Researcher: The target is an ATPase from Actinomycetes: MTTTGFDYVITRTLEAPVEQVWAAWTRADRYAQWANAEEVVLDVRPGGAWSSVMVIPGGTRVPLSGRYTEVVENKRLVIGMNVPGREELAIMTLDLAADGDQTRITLSQTLGSVEERDQSEFGSNMLLDGLTAFLSAA

The starting design is a 69-residue minibinder: LAGLTEEERDRRFRAIYSAGTFFSFGLDPRADTELARYYREAREFLEREISPEVRREYLRWLERRARRR

Folding the sequences together gives this model.
């Protein structure tokens, strides 16, 4: 598979130990608390499947699913998402680095157009805003 | 600000939250599906609604939501 496209990279320092940040992404009960996700099922291993349901304004339920392609505990999670109308998984890469009692998270993705890249970067910033708030309150 | 009730603010911020999560999918906004149509409408909504003031209020709302679970 050849991916040519437009990248974004978001780096944030999260005020939580790396194990807590990892759990927020990899434990279904934690993920459901901060992500817009219900019915969360995560099989966090290389090739493992994940699924969830996103509820959008108006109550419409959108099933999401995919597979993890790389899992290195507390360090790296590469999430593949099924995208309707596409054969290829959309790939989002998370890299975590412990920074004392804090965690540096780097989220990156490559998209097929400038518009998709800019929109996904905006959305991922909002997603990380939710994660930041969750970790600060916990 | 404009006299919105707590419930009305909550609905507005849930809509912003949902639309933002939507964008992180990498969906093709030009696809002719119901989901893609909703995505385009959510984008237009966010472009009208997001300002520095709204974003600050949204971040506070996220914090309160996290405490309530």

What does the site look like?

Modeller: A helical stretch of the target runs from Glu115 to Ala137, beside strands bearing hydrophobic residues such as Met54, Ile56 and Met81, and loops carrying Asn36 and Pro57. None of these binders has been made or assayed, so every structure and outcome is a prediction.

Researcher: The start has no reliable pose, so the contacts of Phe23, in the binder's first helix, are unknown. Give me a call on F23L: keep, cut, or indifferent?

Modeller: Keep; predicted binding improves greatly, and this becomes the running best. Leu23 only grazes the target's Gln119, Ser120, Phe122 and Gly123. The smaller side chain may let the helices approach where a ring would crowd them.

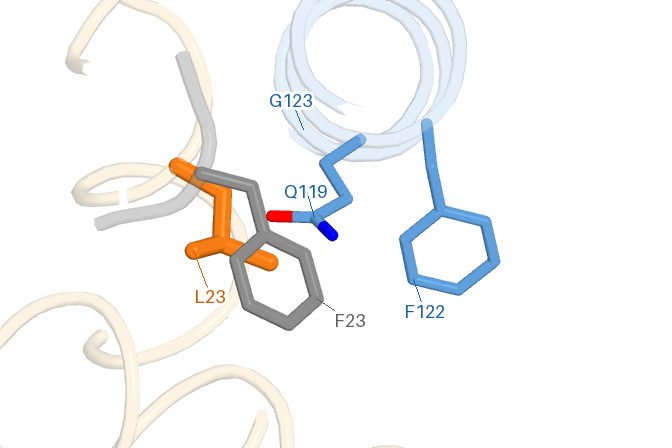
F23L beside target Gln119, Phe122 and Gly123, with the old side chain gray, the new one orange and target residues blue. Each close-up shows one of several predicted models, with close polar atoms joined by dashes; some don't hold up in repeat predictions, and the text doesn't count them.

Researcher: The binder's loop residue Arg30 brushes target Glu115. Could you tell me whether R30N improves affinity?

Modeller: No, predicted affinity is steady, so arginine stays. Asn30 hydrogen-bonds to Glu115, apparently an even trade here.

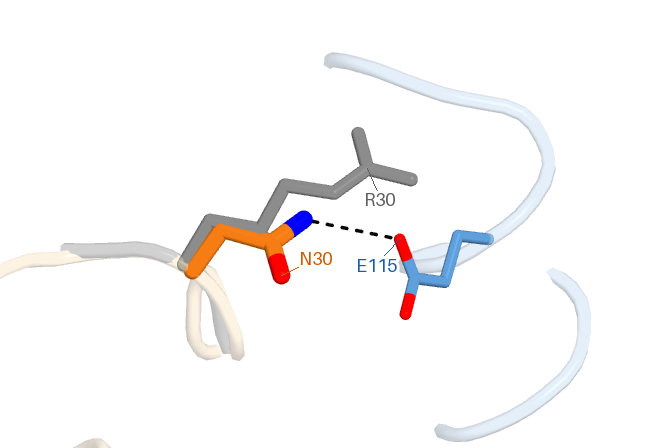
R30N beside target Glu115.

Researcher: Ser24, in the binder's first helix, rests against target Gly123, Ser124 and Leu127, with a backbone hydrogen bond to Ser124. How would S24F change the interaction?

Modeller: It likely wouldn't change it, and serine stays. Phe24 also reaches target Met54, Met81 and Met92, but the hydrogen bond goes and binder Leu27 leaves target Val83. Gains and losses may cancel.

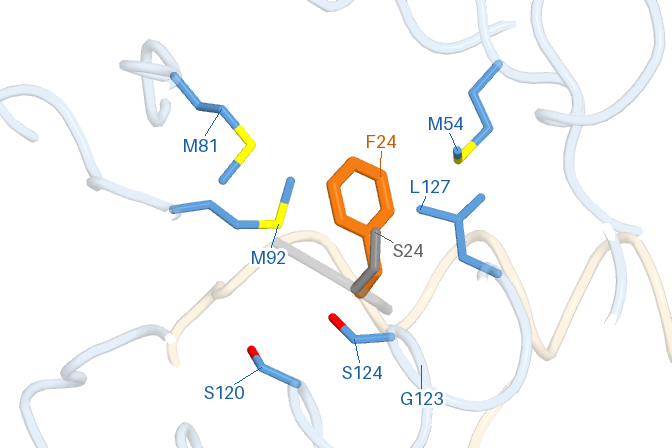
S24F among target Met54, Met81, Met92, Gly123, Ser124 and Leu127.

Researcher: Arg67, in the binder's third helix, just reaches target Ala137. Is the binder improved by R67V?

Modeller: It appears not; predicted binding worsens. Val67 makes the same faint contact, while binder Tyr17 and Thr21 lose hydrogen bonds to target Asn36. Valine's branched beta carbon suits helices poorly, which may contribute.

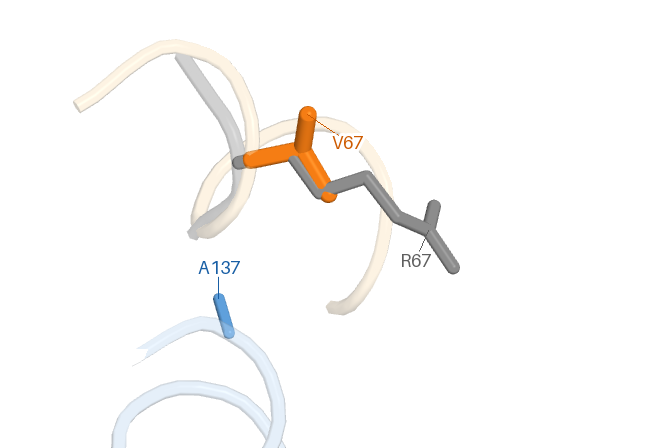
R67V beside target Ala137.

Researcher: Binder Leu23 lightly touches the target helix around Gln119. Is binding lower or higher after L23P?

Modeller: Lower, by prediction. Pro23 lies against target Leu64 instead, and binder Thr21 and Ser24 come off target Leu127. Proline lacks a backbone amide hydrogen and probably distorts the first helix.

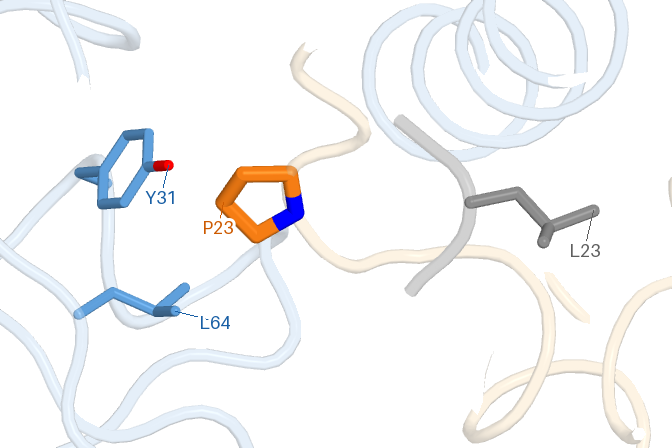
L23P near target Tyr31 and Leu64, with the old binder laid onto the new pose.

Researcher: Phe22, in the binder's first helix, nestles against target Met54, Ile56 and Val62. Does F22W bring stronger binding than the running best?

Modeller: No, modelled binding weakens sharply. The pose shifts, with Trp22 meeting target Met54, Leu64, Met81 and Met92, while binder Ser18, Ala19 and Thr21 lose contacts with target Val55, Pro57 and Asn36. The larger ring seems to fit only by displacing its neighbours.

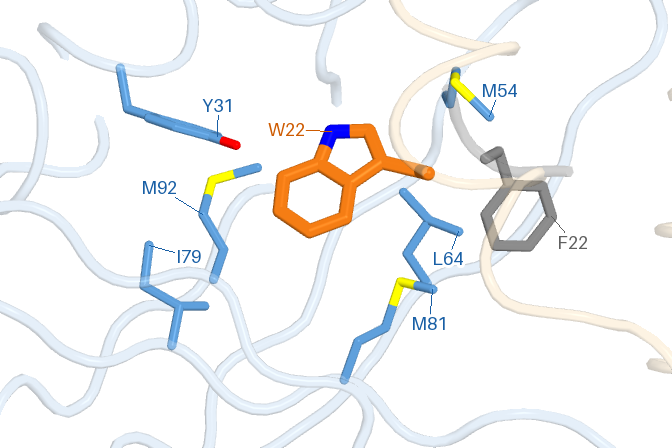
F22W among target Met54, Leu64, Met81 and Met92, with the old binder laid onto the new pose.

Researcher: And F22A, which removes the ring from that same hydrophobic patch: keep, cut, or indifferent?

Modeller: Cut; predicted binding is far worse. Ala22 retains only target Met54, and binder Ser18 and Ala19 again lose their hold. With larger and smaller residues both faring badly, phenylalanine appears well sized for the patch.

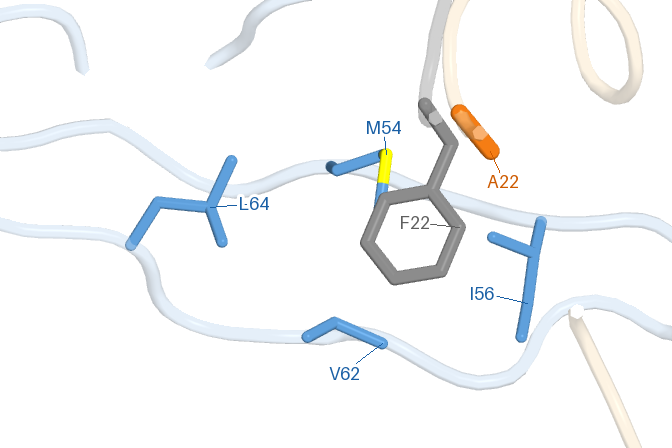
F22A beside target Met54, Ile56, Val62 and Leu64.

Researcher: Tyr39, in the binder's second helix, leans on target Gln119. Can you say whether Y39S improves affinity?

Modeller: No, computed affinity holds steady, and tyrosine stays. Ser39 hydrogen-bonds to Gln119 and binder Pro29 moves against it, perhaps compensating for the ring.

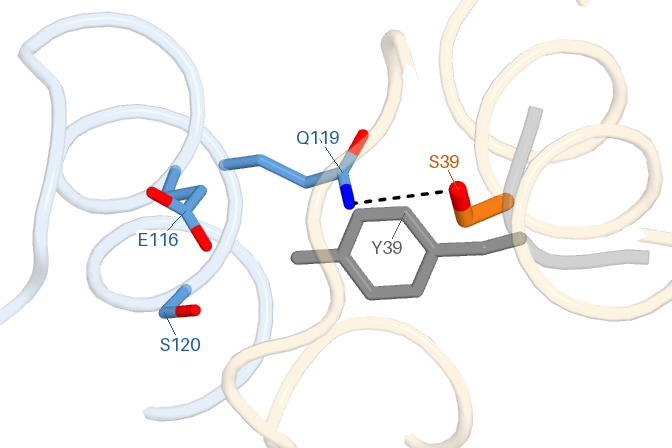
Y39S near target Glu116, Gln119 and Ser120.

Researcher: The binder's loop residue Leu27 sits against target Val83. What would L27A do to the interaction?

Modeller: Probably nothing, so leucine remains. Ala27 skims target Glu116 and Gln119, and binder Tyr17 and Thr21 lose their bonds to target Asn36. The contacts don't explain why this costs so little.

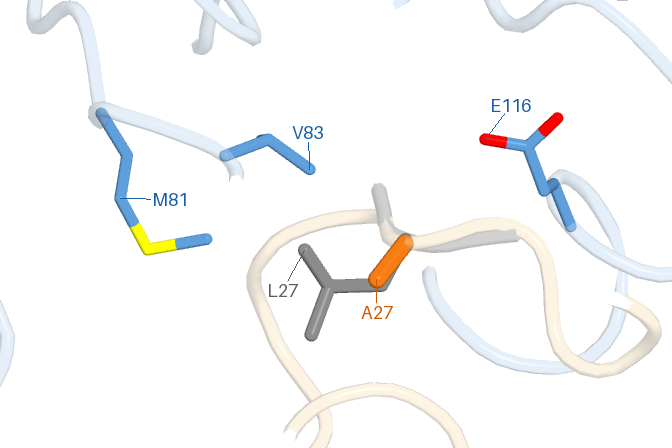
L27A near target Met81, Val83 and Glu116.

Researcher: Ala66, in the binder's third helix, contacts target Ala133. Does A66S make a better binder?

Modeller: It appears not; modelled binding worsens. Ser66 keeps that contact and adds a hydrogen bond to the Ala133 backbone, but the same bonds to target Asn36 disappear. Serine's weaker helix preference and the cost of burying a hydroxyl may outweigh the new bond.

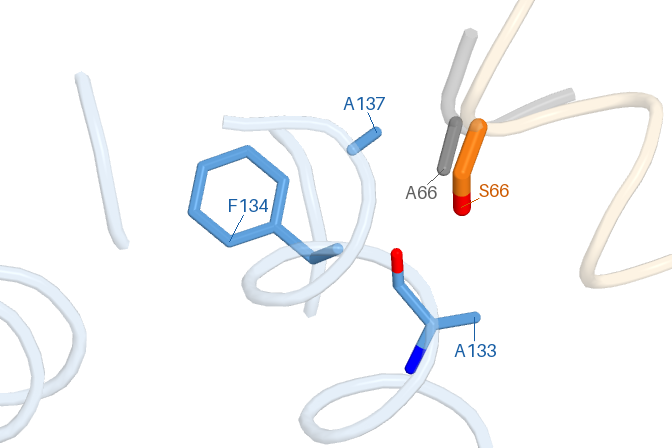
A66S beside target Ala133, Phe134 and Ala137.

Researcher: Gly20, in the binder's first helix, grazes target Gly123 and Met126. Is binding lower or higher after G20Y?

Modeller: Far lower in the prediction, and the variant has no dependable pose from which to read contacts. Glycine probably allows a close approach that leaves no room for tyrosine.

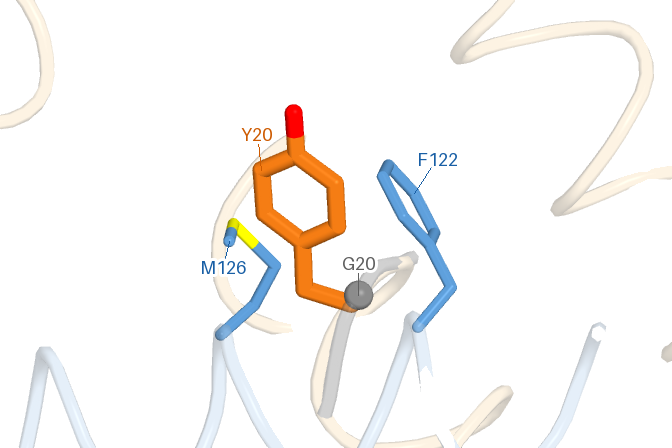
G20Y near target Phe122 and Met126.

Researcher: Back to binder Ser24, against target Gly123, Ser124 and Leu127. Does S24G bind more strongly than the running best?

Modeller: No; predicted binding roughly matches it, and serine stays. Gly24 touches those residues and target Met92 only lightly, but binder Phe25 settles onto Leu127, possibly making up the difference.

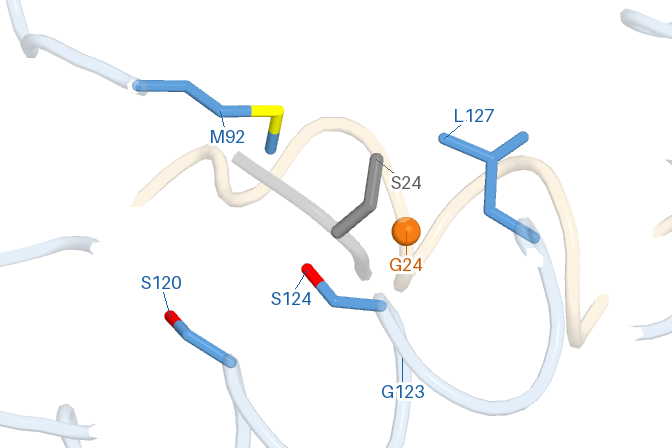
S24G among target Met92, Gly123, Ser124 and Leu127.

Researcher: Arg55, in the binder's third helix, forms a salt bridge with target Asp129. Your call on R55Y: keep, cut, or indifferent?

Modeller: Keep; predicted binding improves, and the running best now carries F23L and R55Y. Tyr55 hydrogen-bonds to Asp129 and lies against target Met126, while binder Ile50 gains target Phe122. Keeping a polar partner while adding hydrophobic contact seems to outweigh losing the bonds from binder Tyr17 and Thr21 to target Asn36.

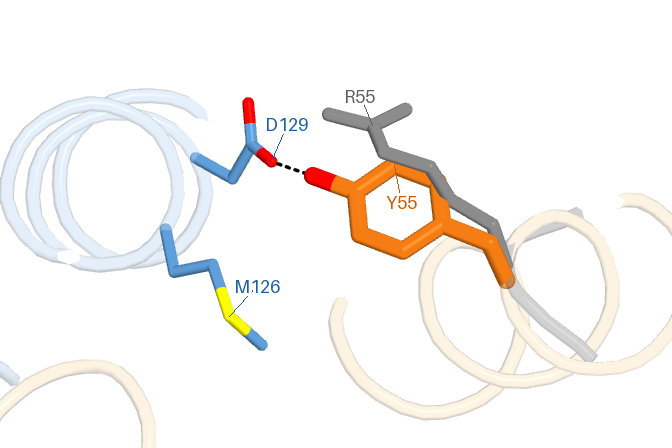
R55Y beside target Met126 and Asp129.

Researcher: Leu62, on the same binder helix, covers target Asp129 and Gly130. Could you tell me whether L62G improves affinity?

Modeller: No, predicted affinity drops steeply. Gly62 makes only slight contact with target Ala133. The mutation probably leaves a gap over Gly130 and loosens the binder helix as well.

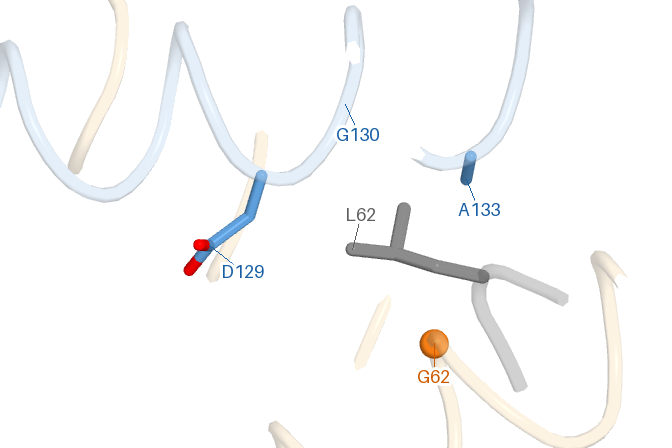
L62G near target Asp129, Gly130 and Ala133.

Researcher: In the running best, binder Leu23 rests on target Gln119. How would L23Y change the interaction?

Modeller: It is predicted to weaken it greatly, although Tyr23 hydrogen-bonds to Gln119 and presses on both it and target Gly123. Binder Ser24 loses a backbone bond to target Ser120. As with the starting phenylalanine, an aromatic ring may be too bulky here.

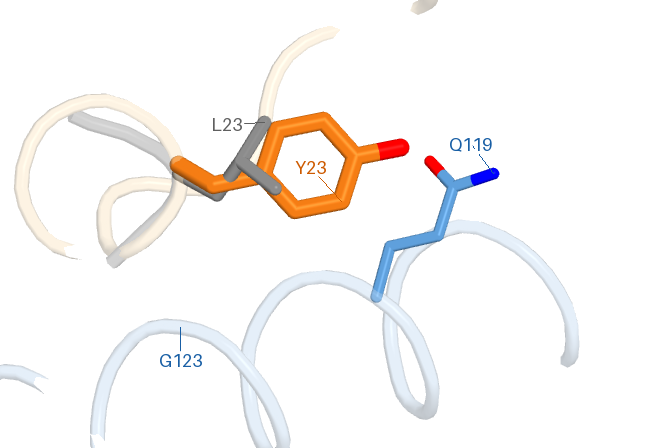
L23Y beside target Gln119 and Gly123.

Researcher: Binder Arg67 still only brushes target Ala137. Is the binder improved by R67L?

Modeller: It appears not; predicted binding hardly changes, so arginine stays. Leu67 sits more fully on Ala137, but this peripheral contact seems to add little. Leucine suits helices better than valine, which may be why it is tolerated.

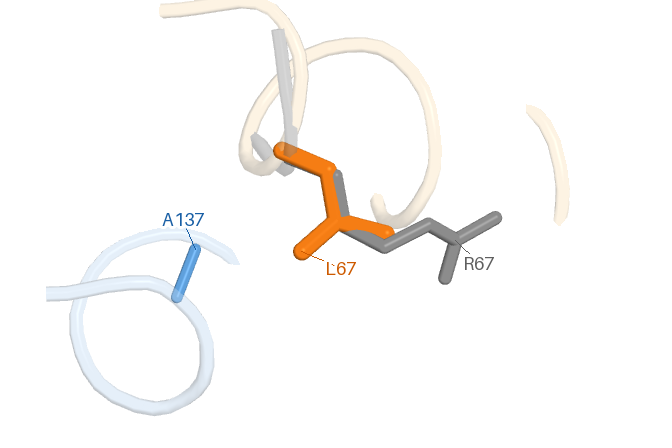
R67L beside target Ala137.

Researcher: Binder Arg30 now has no consistent target contact. With Tyr55 in place, is binding lower or higher after R30N?

Modeller: Higher, as modelled, and the mutation joins the running best. Asn30 again hydrogen-bonds to target Glu115, and binder Tyr17 and Thr21 regain their bonds to target Asn36. The earlier background already had those Asn36 bonds, which may explain why R30N made no difference there.

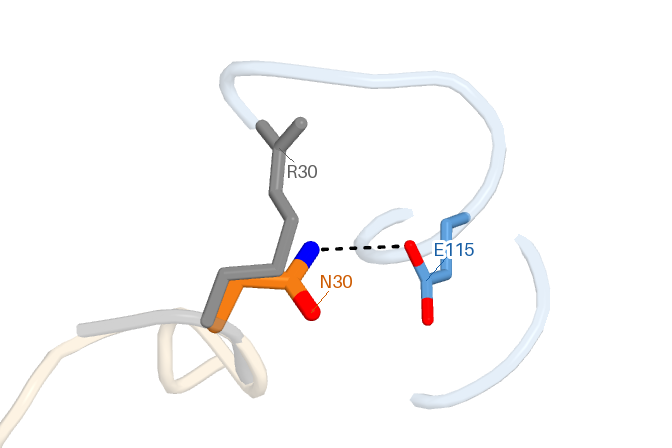
R30N beside target Glu115.

Researcher: Binder Ser24 still lies against target Gly123, Ser124 and Leu127. Does S24L give stronger binding than the running best?

Modeller: No, predicted binding weakens greatly. Leu24 adds contact with target Met92 and a backbone bond to target Ser120, but binder Leu27, Asp28 and Asn30 lose contacts with target Met81, Glu116 and Glu115. Phenylalanine was tolerated in an earlier background, so size alone is an unlikely cause; leucine may unsettle the loop in this one.

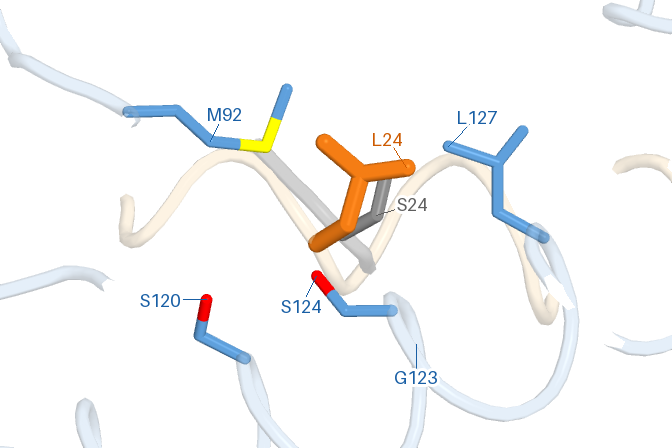
S24L among target Met92, Ser120, Gly123, Ser124 and Leu127.

Researcher: Which variant is best overall?

Modeller: The one combining F23L, R30N and R55Y, which has a confidently modelled interface and is predicted to bind far better than the start: LAGLTEEERDRRFRAIYSAGTFLSFGLDPNADTELARYYREAREFLEREISPEVYREYLRWLERRARRR

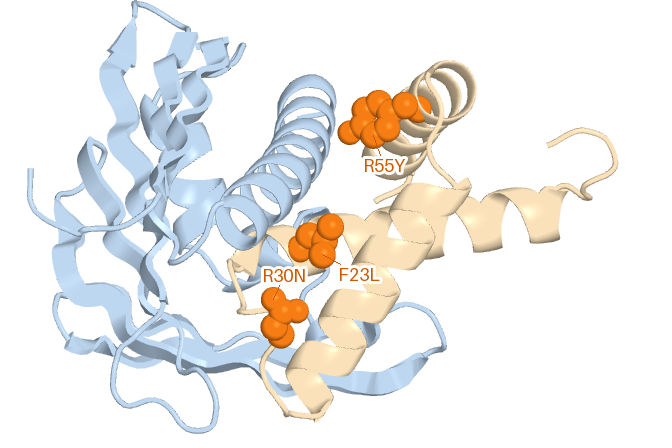
The whole final complex, with the target pale blue, the binder pale orange and side chains that differ from the start as orange spheres.

Researcher: So what does this target want from a binder?

Modeller: The predictions favor a closely fitting first helix: phenylalanine at binder position 22 against target Met54 and Ile56, with glycine at 20 and leucine at 23 facing the target helix. Serine at 24 is sufficient. Alongside them, binder Phe25 covers hydrophobic strand residues, and binder Tyr17 and Thr21 hydrogen-bond to target Asn36.

On the binder's third helix, they favor tyrosine at 55 for target Met126 and Asp129, leucine at 62 over target Gly130, and alanine at 66 against target Ala133. With Tyr55 present, they also favor asparagine at loop position 30, bonding to target Glu115. Binder positions 27 and 39 tolerate smaller residues.

They disfavor tyrosine at 20, tryptophan or alanine at 22, aromatic rings or proline at 23, leucine at 24, glycine at 62, serine at 66 and valine at 67. An added contact alone does not ensure better predicted binding, so judge each side chain by what happens across the whole interface.